Researcher: The target is a cupin from Micrococcales: MSTITHTLQVKSHDKPDERRAPEKTLLELNHLGEYSIGRMTMQPGWTWADDIKPVVNTDSCQLLHVGYCVSGALETMLDDGTTATISSGDSYVIPPGHNARVLGDEPYVAIEVHSAADYGVPSSS

The starting design is a 67-residue minibinder: SGEEESGGSNSEEIERLRRRIDMLEMMLDQLEDQKARGANSEAMIENIEYIRERLKELYEELAEALQ

Here is the predicted structure of the unmutated complex.
Amino acid sequence: MSTITHTLQVKSHDKPDERRAPEKTLLELNHLGEYSIGRMTMQPGWTWADDIKPVVNTDSCQLLHVGYCVSGALETMLDDGTTATISSGDSYVIPPGHNARVLGDEPYVAIEVHSAADYGVPSSS
Amino acid sequence: SGEEESGGSNSEEIERLRRRIDMLEMMLDQLEDQKARGANSEAMIENIEYIRERLKELYEELAEALQ
Repeated sequence: MSTITHTLQVKSHDKPDERRAPEKTLLELNHLGEYSIGRMTMQPGWTWADDIKPVVNTDSCQLLHVGYCVSGALETMLDDGTTATISSGDSYVIPPGHNARVLGDEPYVAIEVHSAADYGVPSSS
Repeated sequence: SGEEESGGSNSEEIERLRRRIDMLEMMLDQLEDQKARGANSEAMIENIEYIRERLKELYEELAEALQ
């Protein structure tokens, strides 16, 4: 079993291996061997300050995010005051120490990489 | 019968607790994974500890609501 180099795997995120649906958020996660890929959907009006901060009680998010925006837009704000907007077609890294909010009236949809980000993520790119 | 069907507001509380638990578990899973792979700031460690304590409280609240 574990001796197979690769097997063709195709999984739909419409029927994911795992599904979590906190308020205004949907995570649809597929496990593809050593990698996990999540489709994250956040509804209009979602902000870290309104929807996460009261629950985790920290001033900013301490997660690192690596992903690709499928549609919608997200504004990110780092603790040092740096800001950026992520929009459809963008790849991104959002370092720990940030806030964020969904922009506009469209859901923000992104693909985020889990596990593979720590798989010796090339610092040389 | 109407004598024991008074669970409406209790059902809404259970759903709210489940959604909040979902959020915290999702956050904790990602924080633990990133910590295991080398992200290890003091702020992250404190965040993990807080979330674990908050989850304990929410699990107790959920258990009480389900009684």

How does it sit?

Modeller: The binder's first helix lays M23, L24, M26 and M27 across a mostly nonpolar patch formed by target P22, L27, I52, V55 and V56, with salt bridges to target R20 and E23 alongside. Its second helix meets the target's loop from N57 to Q62. All structures and effects on binding here are computed predictions, not measurements.

Researcher: What does M44→S/Y50→Q do to the binder?

Modeller: M44 grazes target Q62, and Y50 rests on target V56 and N57. With both mutations, predicted affinity falls, so the starting design stays. S44 still grazes Q62, while Q50 only brushes target T58. Lost aromatic packing could matter, but the mutations aren't separated.

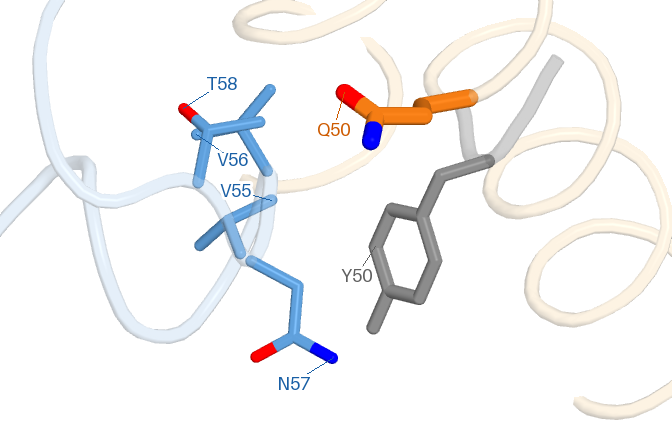
Y50→Q near target V56, N57 and T58, with the old side chain gray, the new one orange and target residues blue. Here and below, any dashes link polar atoms that lie close in one sampled model; the description keeps to bonds found in a majority of the models.

Researcher: And R20→N/N47→Q?

Modeller: Binder R20 skims target V55, and N47 lies against target T58. Predicted binding is stronger, making this variant the current lead. N20 packs against V55, and Q47 hydrogen-bonds to T58 and the backbone of target S60 and Q62. Glutamine's extra methylene probably brings its amide within reach of that loop.

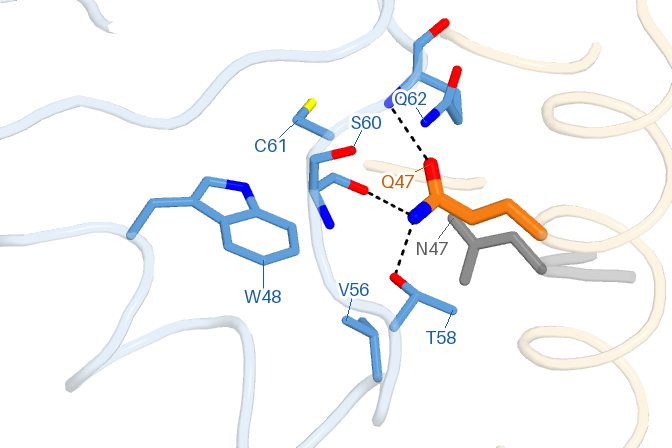
N47→Q beside target T58, S60 and Q62.

Researcher: What about R19→N/D22→E?

Modeller: Binder R19 forms a salt bridge with target E23. D22 forms one with target R20 and hydrogen-bonds to the target's A21 backbone. The modelled interface improves, and both mutations carry forward. The two bridges go, but N19 touches target P22 and bonds to E23's backbone, while E22 keeps the A21 bond. A close fit to this loop may outweigh exposed charge pairs.

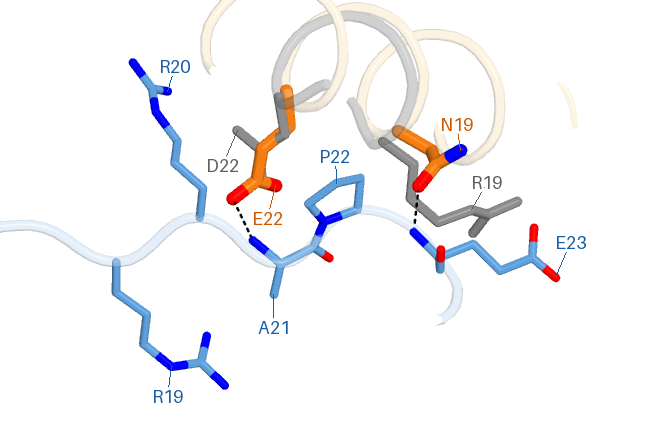
R19→N/D22→E along target R20, A21, P22 and E23.

Researcher: Next is L24→F/M26→F/R37→Y.

Modeller: L24 covers target V55 and V56, M26 contacts target R20, P22, T25 and L27, and R37 hydrogen-bonds to target S115. This variant is far inferior by the score and is dropped. No reliable bound arrangement emerges, so crowding by the three rings is only a guess.

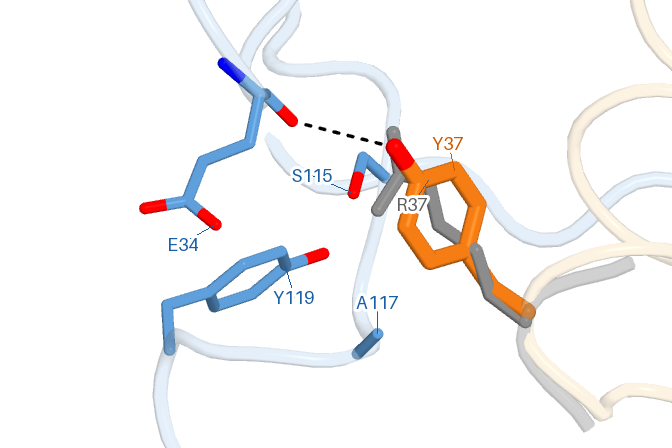
R37→Y near target S115 and Y119.

Researcher: How does M26→E/Q30→H fare?

Modeller: M26 lies between target R20, P22 and L27, and Q30 meets target L63 and H114. Predicted affinity falls sharply, leaving the lead unchanged. H30 keeps those neighbours and E26 pairs with R20, but binder N19 and E22 lose contacts with the target's A21–E23 loop. A carboxylate probably suits this partly nonpolar spot poorly.

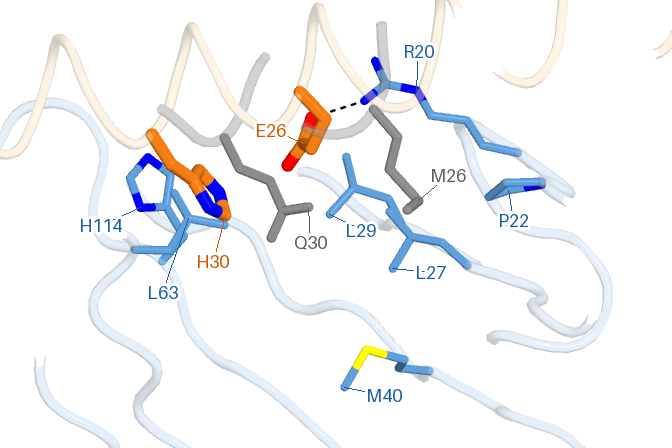
M26→E/Q30→H among target R20, P22, L27, L63 and H114.

Researcher: What happens with E25→D/Q47→H?

Modeller: E25 has a salt bridge to target R20, and Q47 bonds to target T58, S60 and Q62. The variant is predicted to bind much more weakly and isn't kept. The shorter D25 hardly reaches R20, and H47 loses the S60 bond. A rigid ring may be unable to copy glutamine's geometry.

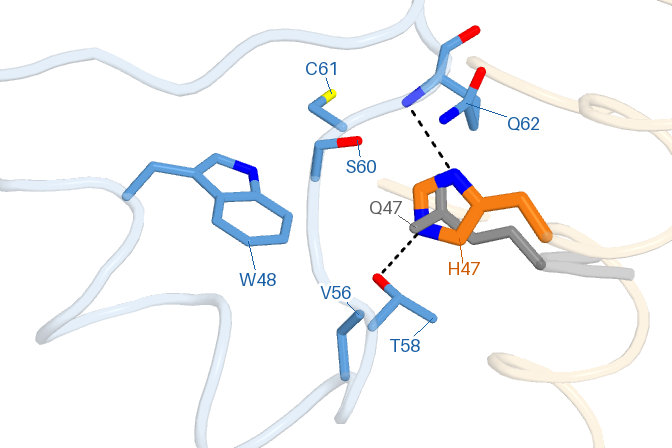
Q47→H beside target T58, S60, C61 and Q62.

Researcher: And D29→E/Y50→Q?

Modeller: D29 pairs with target R20, while Y50 touches target V56 and hydrogen-bonds to target N57. Predicted affinity rises, giving a new lead. E29 keeps the bridge despite nearing the like-charged target E18, and Q50 settles against target T58. These contacts don't readily explain the gain. Y50→Q fared differently earlier, so its partner mutation or the surrounding sequence apparently matters.

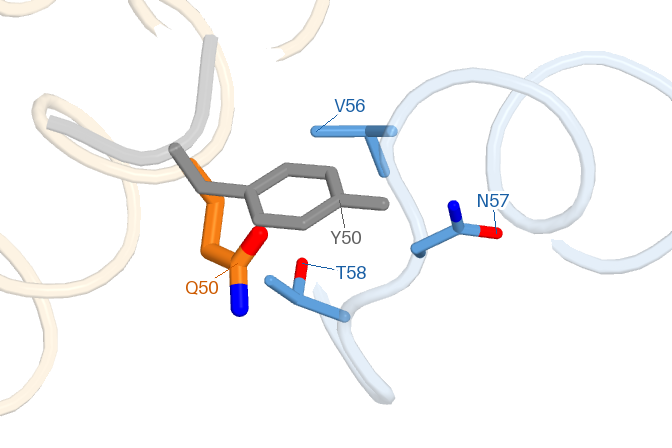
Y50→Q near target V56, N57 and T58.

Researcher: What about A43→I/Q47→E?

Modeller: A43 sits against target Q62, next to Q47's hydrogen bonds. The modelled interface deteriorates badly, so the lead stands. I43 still touches Q62, but E47 makes none of those bonds, and binder Q50 leaves target T58. Glutamate has glutamine's shape without its hydrogen-bond donor, a likely cause.

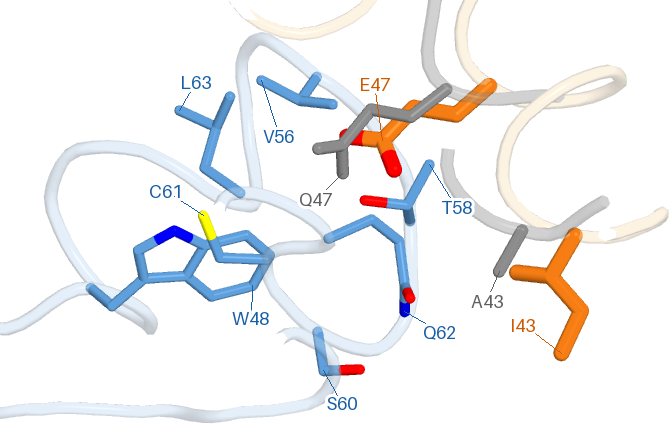
A43→I/Q47→E near target V56, T58 and Q62.

Researcher: And N19→A/Q47→L?

Modeller: N19 bonds to the backbone of target E23, and Q47 to the target's T58–Q62 loop. Predicted binding is far weaker, and neither mutation stays. The binder's placement becomes too uncertain to read contacts. Neither new side chain can hydrogen-bond, so two anchors may be lost at once.

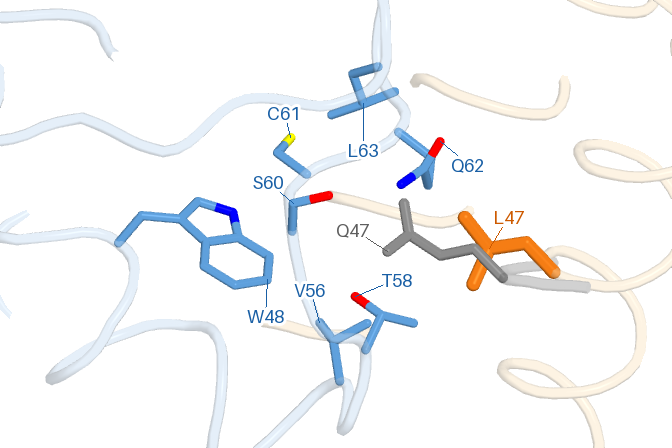
Q47→L by target T58, S60 and Q62.

Researcher: What does M23→Y/R54→K do?

Modeller: M23 nestles among target P22, I52 and V55, and R54 hydrogen-bonds to V55's backbone. Predicted affinity drops steeply, so this is set aside. The binder shifts: Y23 loses V55, K54 touches it without bonding, and N19 and E22 lose their bonds to the target backbone. Tyrosine may be too bulky here, though the lysine could contribute.

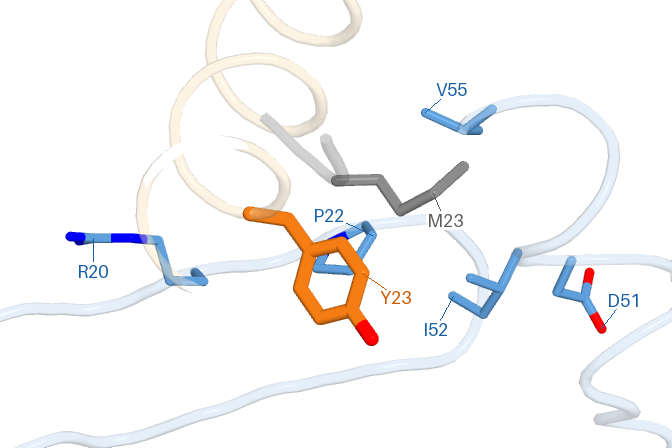
M23→Y among target P22, I52 and V55.

Researcher: Next, M23→I/D33→R/A43→G.

Modeller: M23 occupies that same hollow, D33 has no steady partner, and A43 touches target Q62. Predicted binding is essentially unchanged, and the lead holds. I23 keeps all three of methionine's neighbours, R33 brushes target H31 and S36, and G43 scarcely reaches Q62. Isoleucine seems an adequate substitute, unless opposing effects cancel.

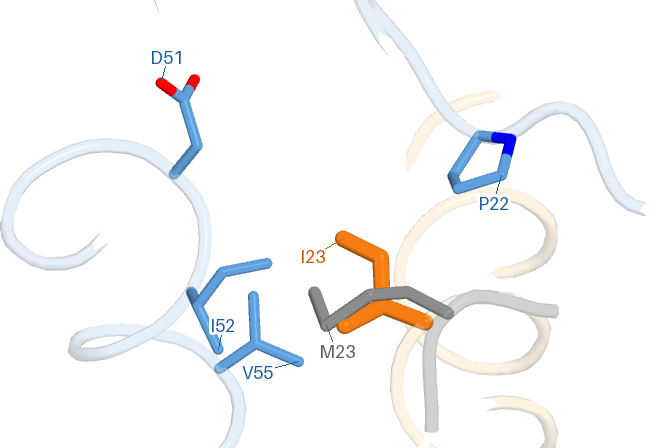
M23→I among target P22, I52 and V55.

Researcher: And M23→I/K56→R/L58→F?

Modeller: Unlike M23, binder K56 and L58 make no lasting target contact. This variant is predicted to bind more tightly and becomes the current lead. I23 retains the hollow's contacts and R56 stays free. F58 reaches target V55, and binder R54 adds a bond to the target's P54 backbone, although E25 loses its salt bridge. The ring plausibly helps by extending the nonpolar contact, but it isn't tested alone.

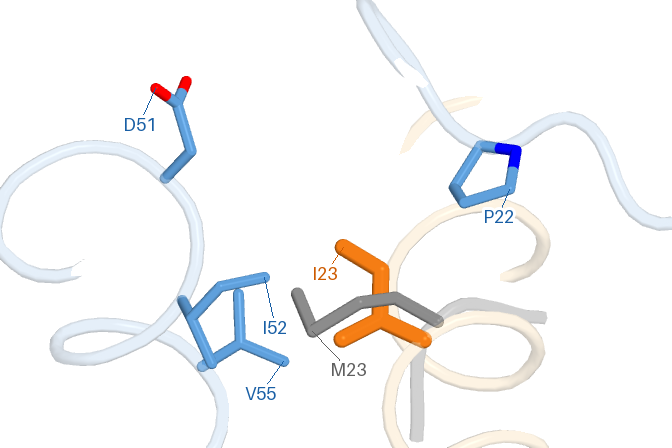
M23→I beside target P22, I52 and V55.

Researcher: How about I23→S/E25→G?

Modeller: I23 contacts target P22, I52 and V55, while E25 now only grazes target R20. The variant is inferior by the score and goes no further. S23 reaches just P22, G25 has no steady contact, and binder M27 loses target I52 and V56. Serine probably underfills the hollow, and glycine may loosen the helix.

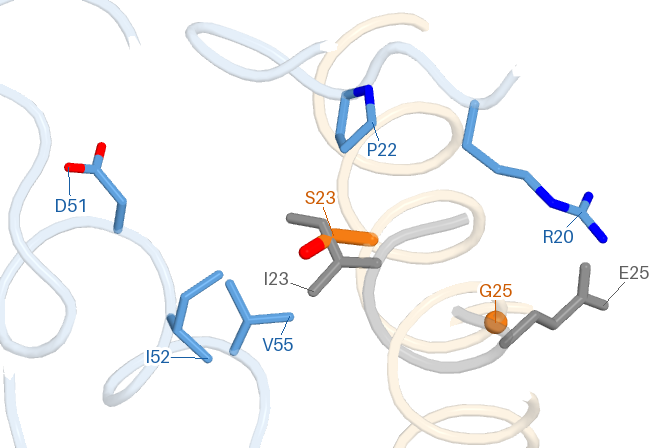
I23→S/E25→G near target R20, P22, I52 and V55.

Researcher: And L24→E/Q50→T?

Modeller: L24 lies on target V55 and V56, and Q50 on target T58. Predicted binding is weaker, so the lead remains. E24 still meets both valines and T50 adds target N57, but binder M27 loses V56. Placing a charge against valines may cost more than the restored salt bridges from binder E22 and E25 to target R20 repay.

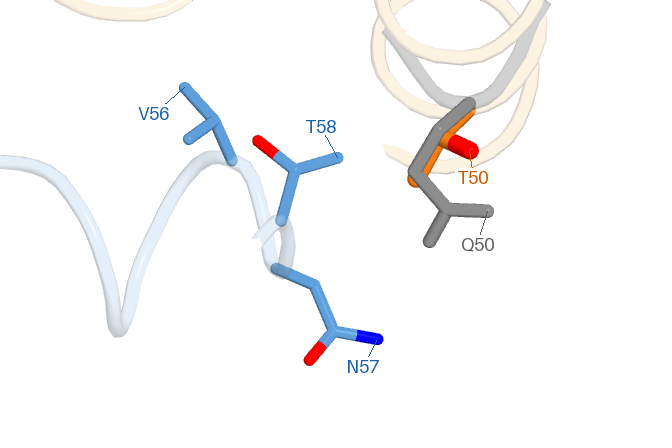
Q50→T beside target N57 and T58.

Researcher: What about L31→K/Q47→S?

Modeller: L31 touches target Q62 and L63, and Q47 ties down the target's T58–Q62 loop. The modelled interface deteriorates greatly, and the variant is discarded. K31 keeps only L63, S47 has no steady contact, and binder A43 and Q50 lose the loop too. Serine is polar but probably too short.

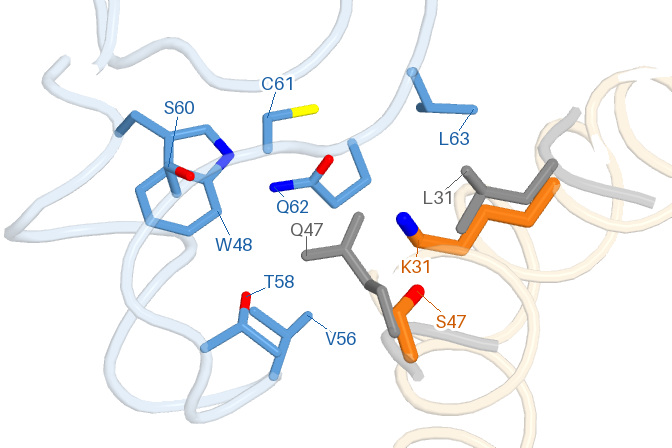
L31→K/Q47→S near target T58, S60, Q62 and L63.

Researcher: And E22→L/L24→F?

Modeller: E22 touches target R20 and P22 and bonds to the target's A21 backbone, while L24 covers target V55 and V56. Predicted affinity falls a long way, and neither mutation is adopted. F24 keeps both valines, but L22 retains only R20, and binder N19 and N20 lose contacts. The missing hydrogen bond or the larger ring could be unseating this end of the helix.

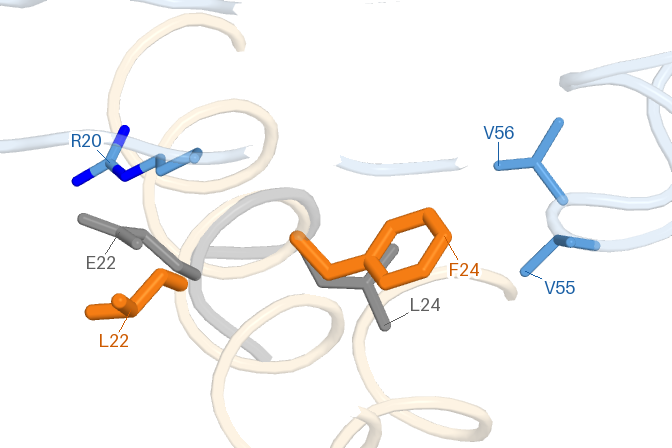
E22→L/L24→F near target R20, V55 and V56, with the old binder laid onto the new pose.

Researcher: Which design is best overall?

Modeller: The one carrying R19→N/R20→N/D22→E/M23→I/D29→E/N47→Q/Y50→Q/K56→R/L58→F. It has a confidently modelled interface and is predicted to bind far more tightly than the start.

Its sequence is: SGEEESGGSNSEEIERLRNNIEILEMMLEQLEDQKARGANSEAMIEQIEQIRERLREFYEELAEALQ

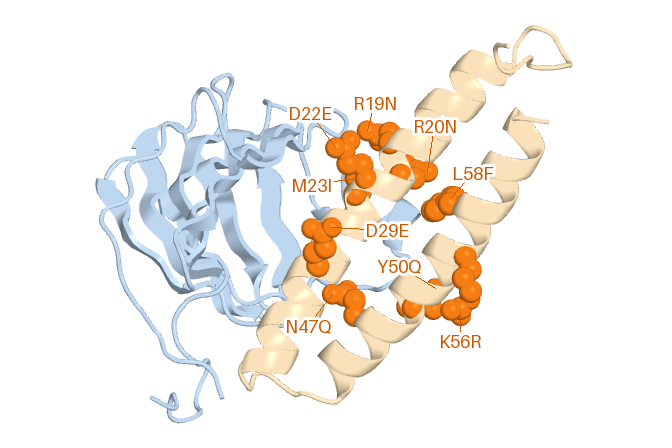
The final complex, with the target pale blue, the binder pale orange and side chains that differ from the start as orange spheres.

Researcher: So what does this target want from a binder?

Modeller: The predictions favor a nonpolar centre held by polar anchors, though every variant mixes mutations, so single-position preferences are inferences. The centre uses isoleucine or methionine at binder position 23, leucine at 24 and methionines at 26 and 27, covering target P22, L27, I52, V55 and V56, with F58 at the edge.

The clearest anchor is binder Q47, whose neutral amide bonds to target T58, S60 and Q62. Every variant replacing it has much weaker predicted binding. Binder N19, E22 and R54 also hydrogen-bond to the target backbone, and E29 pairs with target R20.

The predictions argue against aromatic rings or charges at binder positions 24 and 26, against tyrosine or serine at 23, and against trading backbone hydrogen bonds for extra salt bridges.